Tuning a minibinder against a glutathione S-transferase

The surface this binder covers is mostly helical, a spread of aromatic and aliphatic side chains mixed with serines and a few charges. It belongs to a glutathione S-transferase from Rosales, and the sequence used may be just one domain of the protein.

Target: MANPSFVDCATKVWTTKGDEHEAAKKGFLESIKLLVGELGDKPFFGGGTLGFVDVSLVSFYSWLSGCEKFGNFSVEEESPDFIAWAKRCLQKESVSRSLPDQDKVYDFVVQLRKLKGLE

Starting binder, 69 residues in three helices: LWREMSPELRRRLRELFREMVRGMARIAEGVDPRDRRRVERSVRRMRRVLENGEDLFEDFLEVLQEAFQ

In silico complex, binder last:
């Protein structure tokens, strides 16, 4: 693993406190900034249409609200182009109807935090 | 973290990962054939992890990490 993955940082945002939590939050937001840089002026990572990276990355969209809630940040405020990208993906019905249930995802994150003594 | 989860919590995570994998496969039907094959290969690997993995969380993340190469 060349650097902390987007998912690995998100997990630590949910489940840690203190210095570890702050480091995870910083790593998460930096990962998003790097992805926005890779996206550049393209509408999708695949160029004019959805590609492999878009499919893989948008599948985590349902998990984002837990990161924002428990990390106390707004991805739209920190990296508005990432949210713009996600919304472009979601305009496709195949994407919007295919994501995991956000309420189930959020509840799972809460249960994980209870396990770690944070709730 | 996986080792700390109850059987019920592990079941919930497995279900959420299954939903995610099914979603990826569905979205991929509408993409360029080259990228679709890459997604389908990753989906097959993730399905195998979901069926056989003892440390599901770590194994699933590893498959995803490789997908970004």

Every structure and binding outcome here comes from computer prediction, with nothing measured. Each step mutates the incumbent, the best design so far, and is compared with it. Residues belong to the binder unless marked as the target's.

1. Q: What does p.Phe17Leu + p.Gln65Leu do? A: Predicted affinity holds steady, and the incumbent stays. Phe17 in helix 1 only grazes target Trp63, while Gln65 in helix 3 rests on target Met1. Neither leucine keeps a stable contact, suggesting that these interactions contribute little in the starting design.

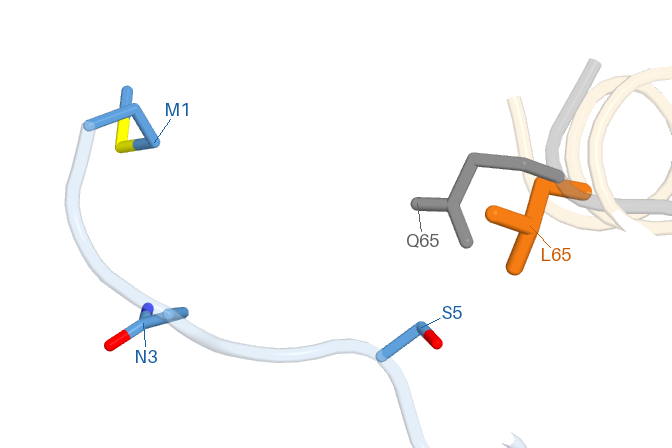
Close-up of p.Gln65Leu with target Met1, Asn3 and Ser5, showing the old side chain in gray, the new in orange and target residues in blue. The close-ups each come from a single predicted structure, whose polar contacts are dashed; only those that persist from model to model count as bonds in the text.

2. Q: How does p.Leu9Phe + p.Asp35Pro fare? A: The pair is predicted to impair binding and is dropped. In helix 1, Phe9 meets target Phe108 and Gln111 just as leucine does. In helix 2, Pro35 stays against target Gly51 but loses aspartate's packing and backbone hydrogen bond with target Phe52. Either change could be responsible.

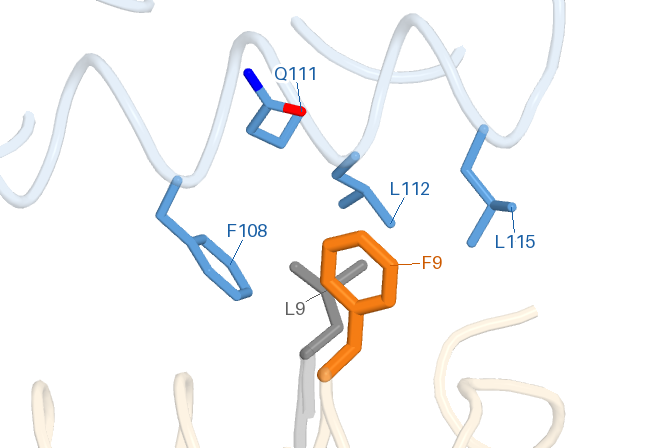
p.Leu9Phe beside target Phe108, Gln111, Leu112 and Leu115.

3. Q: What comes of p.Leu64Phe + p.Phe68Leu in helix 3? A: Predicted affinity rises, giving a new incumbent. Leu64 touches only target Phe60, whereas Phe64 also reaches target Val7 and Ser56. Leu68 keeps the old contact with target Ser56 and adds target Phe6 and Leu57. Moving the ring one turn along the helix seems to fit this largely hydrophobic patch better.

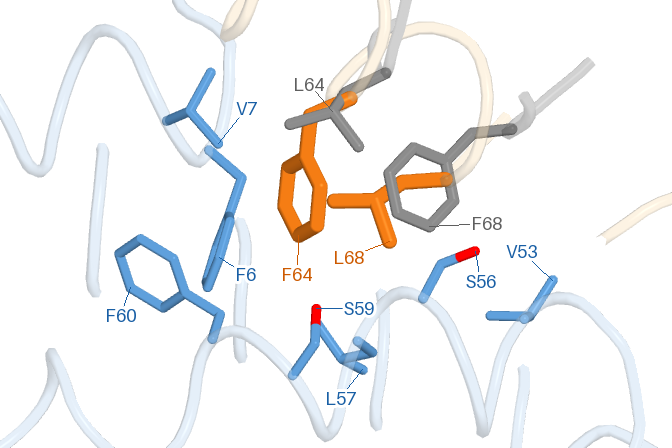
p.Leu64Phe + p.Phe68Leu with target Phe6, Val7, Ser56, Leu57 and Phe60.

4. Q: What about p.Leu13Asp + p.Met20Gly in helix 1? A: Predicted affinity falls sharply, and both are discarded. Asp13 puts a charge against target Phe108, where leucine offers a nonpolar surface. Met20 lies across target Ser59, Trp63 and Pro100, but glycine merely brushes the proline and also tends to destabilize helices. Both changes plausibly contribute.

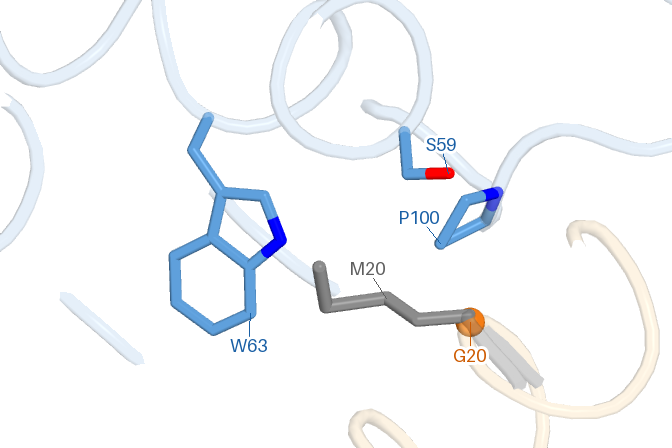
p.Met20Gly with target Ser59, Trp63 and Pro100.

5. Q: What does p.Leu9Arg do alone? A: Predicted affinity is essentially unchanged, so leucine stays. Arginine trades packing against target Phe108 and Gln111 for a hydrogen bond to that glutamine. The flexible side chain may recover through polar contact what it gives up in hydrophobic contact.

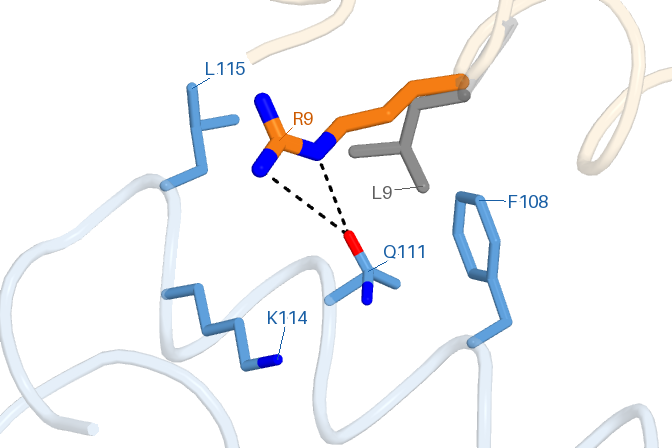
p.Leu9Arg with target Phe108, Gln111, Lys114 and Leu115.

6. Q: How does p.Leu1Trp + p.Gln65Tyr compare? A: This design is less likely to bind, by the model, and is set aside. At the binder's N-terminus, Trp1 keeps target Leu112 but exchanges target Lys116 for Thr15. In the incumbent, Gln65 now rests on target Ser5 and hydrogen-bonds to the backbone of target Phe6 and Val7. Tyrosine only packs against target Pro4, so those lost bonds are a plausible cause.

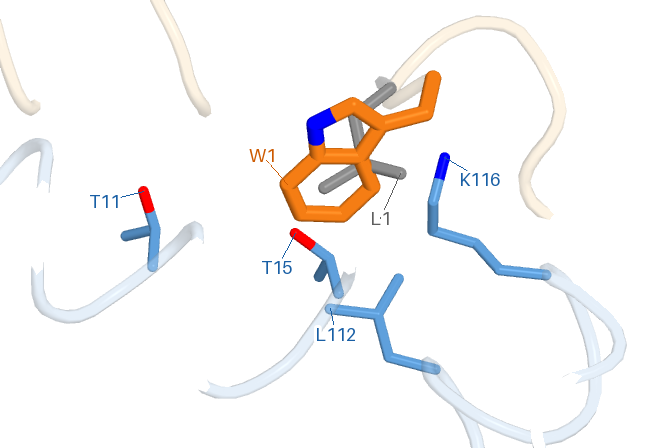
p.Leu1Trp with target Thr11, Thr15, Leu112 and Lys116.

7. Q: What follows from p.Glu15Ser in helix 1? A: Predicted affinity increases, and Ser15 joins the incumbent. Neither glutamate nor serine has a lasting target contact here, and Met20 even slips off target Trp63. The contacts do not explain the gain.

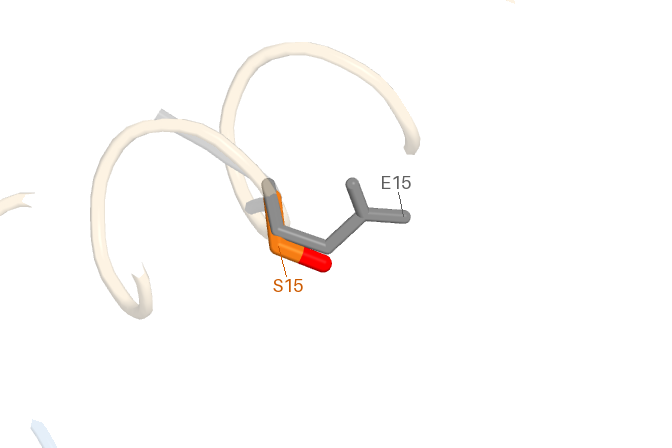
p.Glu15Ser, with no target residue close enough to draw.

8. Q: What happens with p.Leu16Ile + p.Leu68Phe? A: Predicted affinity decreases, so neither is kept. In helix 1, Ile16 retains leucine's partners, target Trp63, Lys104, Val105 and Phe108. Phe68 exchanges target Phe6 for Ser56, while Phe64 loses target Phe6 and Val7. Neighboring rings may crowd each other in helix 3, though the paired change leaves this uncertain.

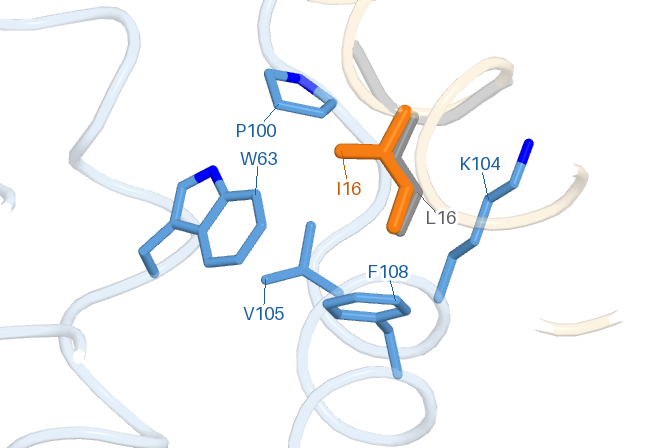
p.Leu16Ile with target Trp63, Lys104, Val105 and Phe108.

9. Q: What is the effect of p.Phe57Ile in helix 3? A: It is predicted to impair binding, and phenylalanine remains. The ring reaches target Thr11, while the shorter isoleucine finds no stable partner. Phe64 and Gln65 also lose contacts with target Phe6, suggesting that Phe57 helps seat the helix.

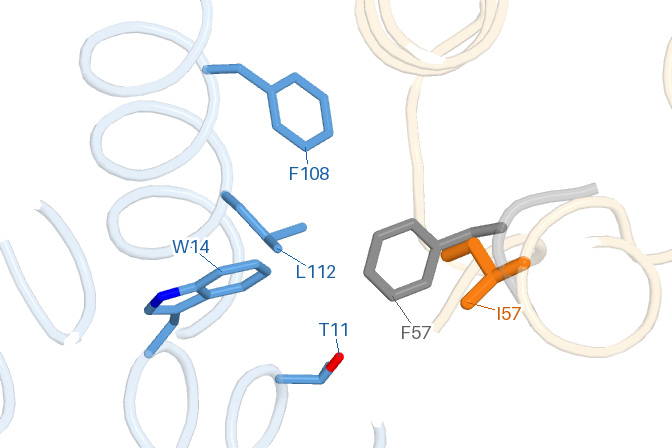
p.Phe57Ile with target Thr11, Trp14, Phe108 and Leu112.

10. Q: And p.Phe64Leu by itself? A: Predicted affinity falls, so Phe64 stays. Its ring spans target Phe6, Val7, Ser56 and Phe60, of which leucine keeps only Val7. Gln65 also lets go of target Val7. This single reversal supports a contribution from Phe64 itself, probably through better filling of the patch.

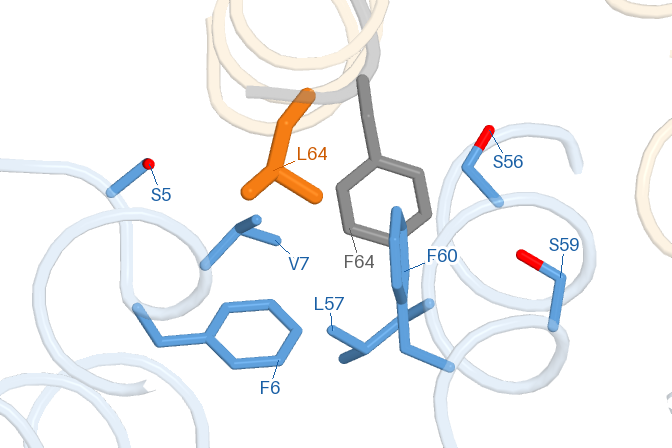
p.Phe64Leu with target Phe6, Val7, Ser56 and Phe60.

11. Q: Where does p.Glu4Ser + p.Ser42Asn lead? A: Predicted binding is about level, and the incumbent stands. In the N-terminal loop, Ser4 gives up glutamate's salt bridge to target Lys116. In helix 2, Asn42 rests against target Phe52, which serine hardly reaches. Either the bridge matters little or the changes offset each other.

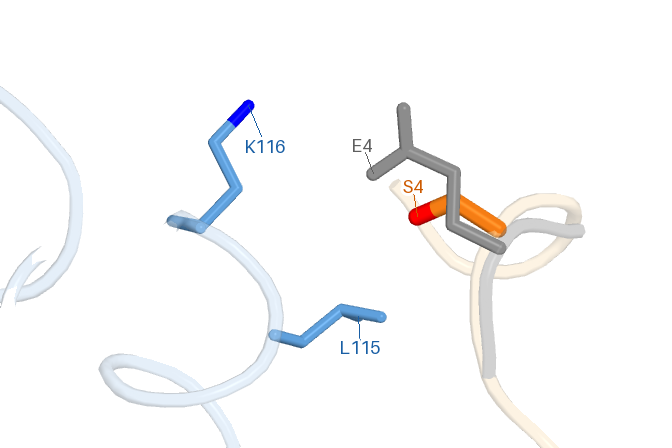
p.Glu4Ser with target Leu115 and Lys116.

12. Q: What does p.Met24Tyr + p.Ile27Ala do in helix 1? A: The binder is less likely to bind, by the model, and the pair is dropped. Tyr24 keeps target Val55 and Ser56, hydrogen-bonding to the latter, but loses target Ser59. Ala27 keeps target Val55 and Val95 but loses target Ser98. The new bond apparently cannot make up for thinner packing.

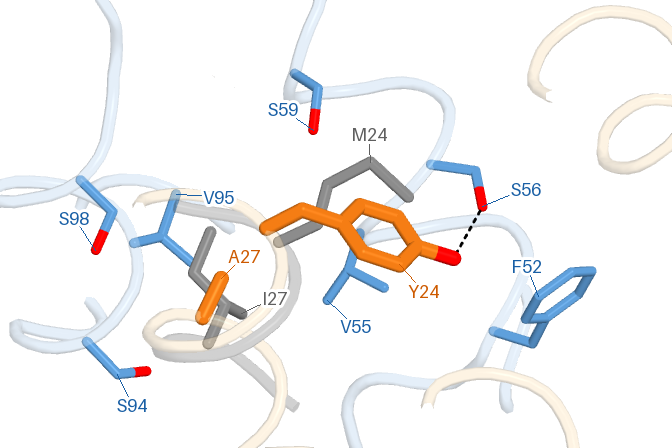
p.Met24Tyr + p.Ile27Ala with target Val55, Ser56, Ser59, Val95 and Ser98.

13. Q: How does p.Ile27Leu + p.Gln65Leu fare? A: Predicted affinity drops steeply, and the incumbent is retained. Leu27 keeps isoleucine's partners and adds target Ser94. Leu65 only skims target Pro4, and its side chain cannot replace glutamine's hydrogen bonds to target Ser5, Phe6 and Val7. These bonds are absent from the starting design, which may explain why step 1 tolerates Leu65, although Leu27 could share the blame.

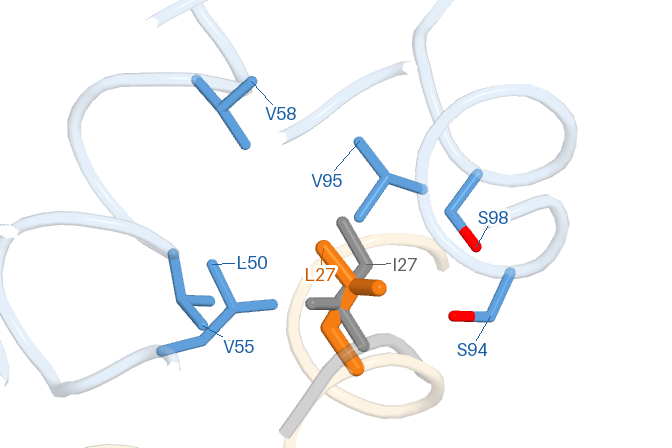
p.Ile27Leu with target Val55, Ser94, Val95 and Ser98.

14. Q: What results from p.Glu4Phe + p.Arg26Ser? A: Predicted affinity decreases, and neither is adopted. Phe4 loses the salt bridge to target Lys116 and scarcely meets target Leu115. In helix 1, Ser26 loses arginine's hydrogen bond to target Ser98. Since step 11 tolerates losing the bridge, Ser26 or a poorly buried Phe4 is the likelier cause.

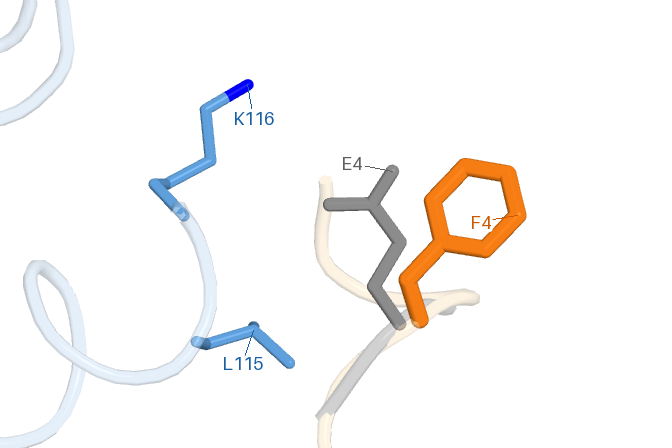
p.Glu4Phe with target Leu115 and Lys116.

15. Q: What does p.Leu13Val + p.Leu16Ile bring to helix 1? A: The pair is predicted to improve binding and becomes the incumbent. Val13 still meets target Phe108, and Ile16 keeps all of leucine's partners. Nearby, Leu9 gains target Leu112, Ser15 hydrogen-bonds to target Lys104, and Met20 regains target Trp63. The β-branched side chains may let the helix settle differently, but neither is tested alone, and Ile16 also features in the setback of step 8.

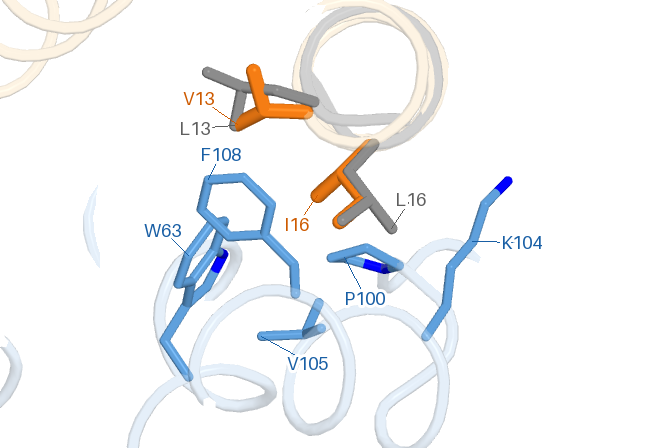
p.Leu13Val + p.Leu16Ile with target Trp63, Lys104, Val105 and Phe108.

16. Q: What about p.Leu9Trp? A: Predicted affinity falls a long way, so Leu9 stays. Tryptophan keeps target Phe108, Gln111 and Leu112 and adds target Leu115. However, Glu4 loses its salt bridge and distant Asp35 its backbone hydrogen bond. A rigid, bulky ring may shift the whole binder, which would also fit the results for phenylalanine and flexible arginine here.

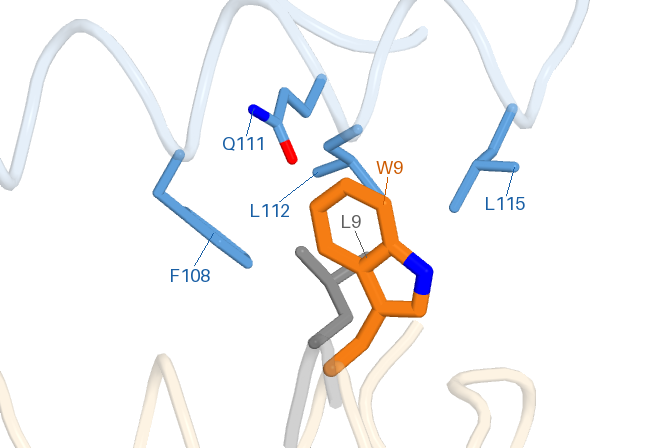
p.Leu9Trp with target Phe108, Gln111, Leu112 and Leu115.

17. Q: What does p.Arg18Ser + p.Val31Leu change? A: Predicted affinity stays much the same, and neither is carried forward. Position 18 in helix 1 has no stable target contact either way. In the following loop, Leu31 adds target Val55 to valine's contact with target Leu50, while Asp35 loses its packing on target Phe52, perhaps an even trade.

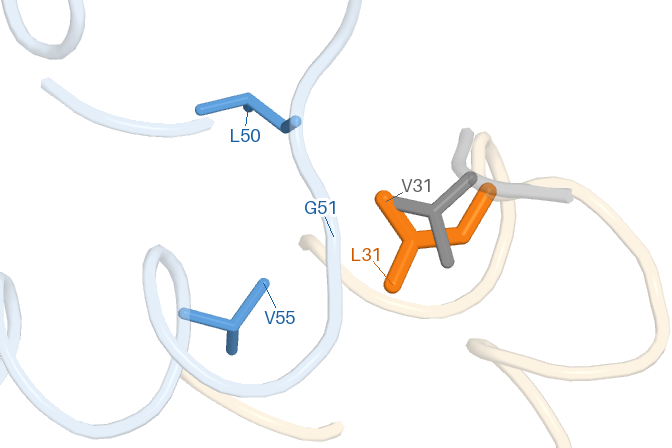
p.Val31Leu with target Leu50, Gly51 and Val55.

The best design overall comes from step 15 and carries p.Leu13Val + p.Glu15Ser + p.Leu16Ile + p.Leu64Phe + p.Phe68Leu. Its predicted affinity is far above that of the start, and its modelled interface is confident.

Final binder: LWREMSPELRRRVRSIFREMVRGMARIAEGVDPRDRRRVERSVRRMRRVLENGEDLFEDFLEVFQEALQ

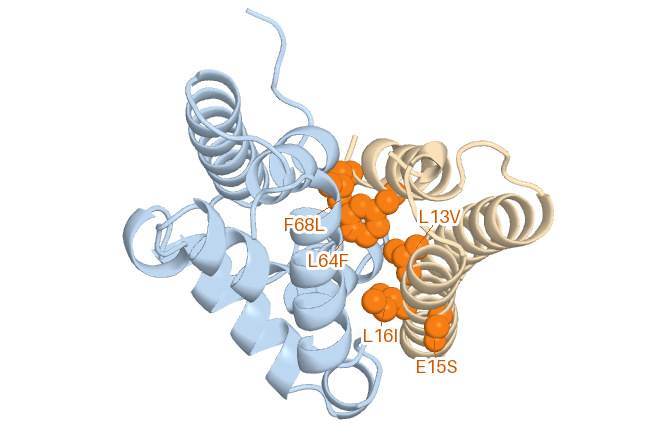
The whole final complex, with the target in pale blue, the binder in pale orange and side chains that differ from the start as orange spheres.

So what does this target want? Along helix 1, the predictions favor aliphatic side chains: Leu9, Val13 and Ile16 around target Phe108, Met20 across target Ser59, Trp63 and Pro100, and Met24 and Ile27 over target Val55. They also prefer serine to glutamate at 15. In helix 3, they favor phenylalanine at 57 and 64, leucine at 68, and glutamine at 65 to hydrogen-bond with the target's N-terminal backbone. Asp35 in helix 2 keeps a backbone hydrogen bond to target Phe52, though its value is never tested alone.

The predictions argue most directly against tryptophan at 9 and against replacing the rings at 57 and 64 with smaller aliphatic residues. Paired mutations also caution against a charge at 13, glycine at 20, proline at 35 and losing Gln65. Here, touching more of the target is no guarantee of better predicted binding.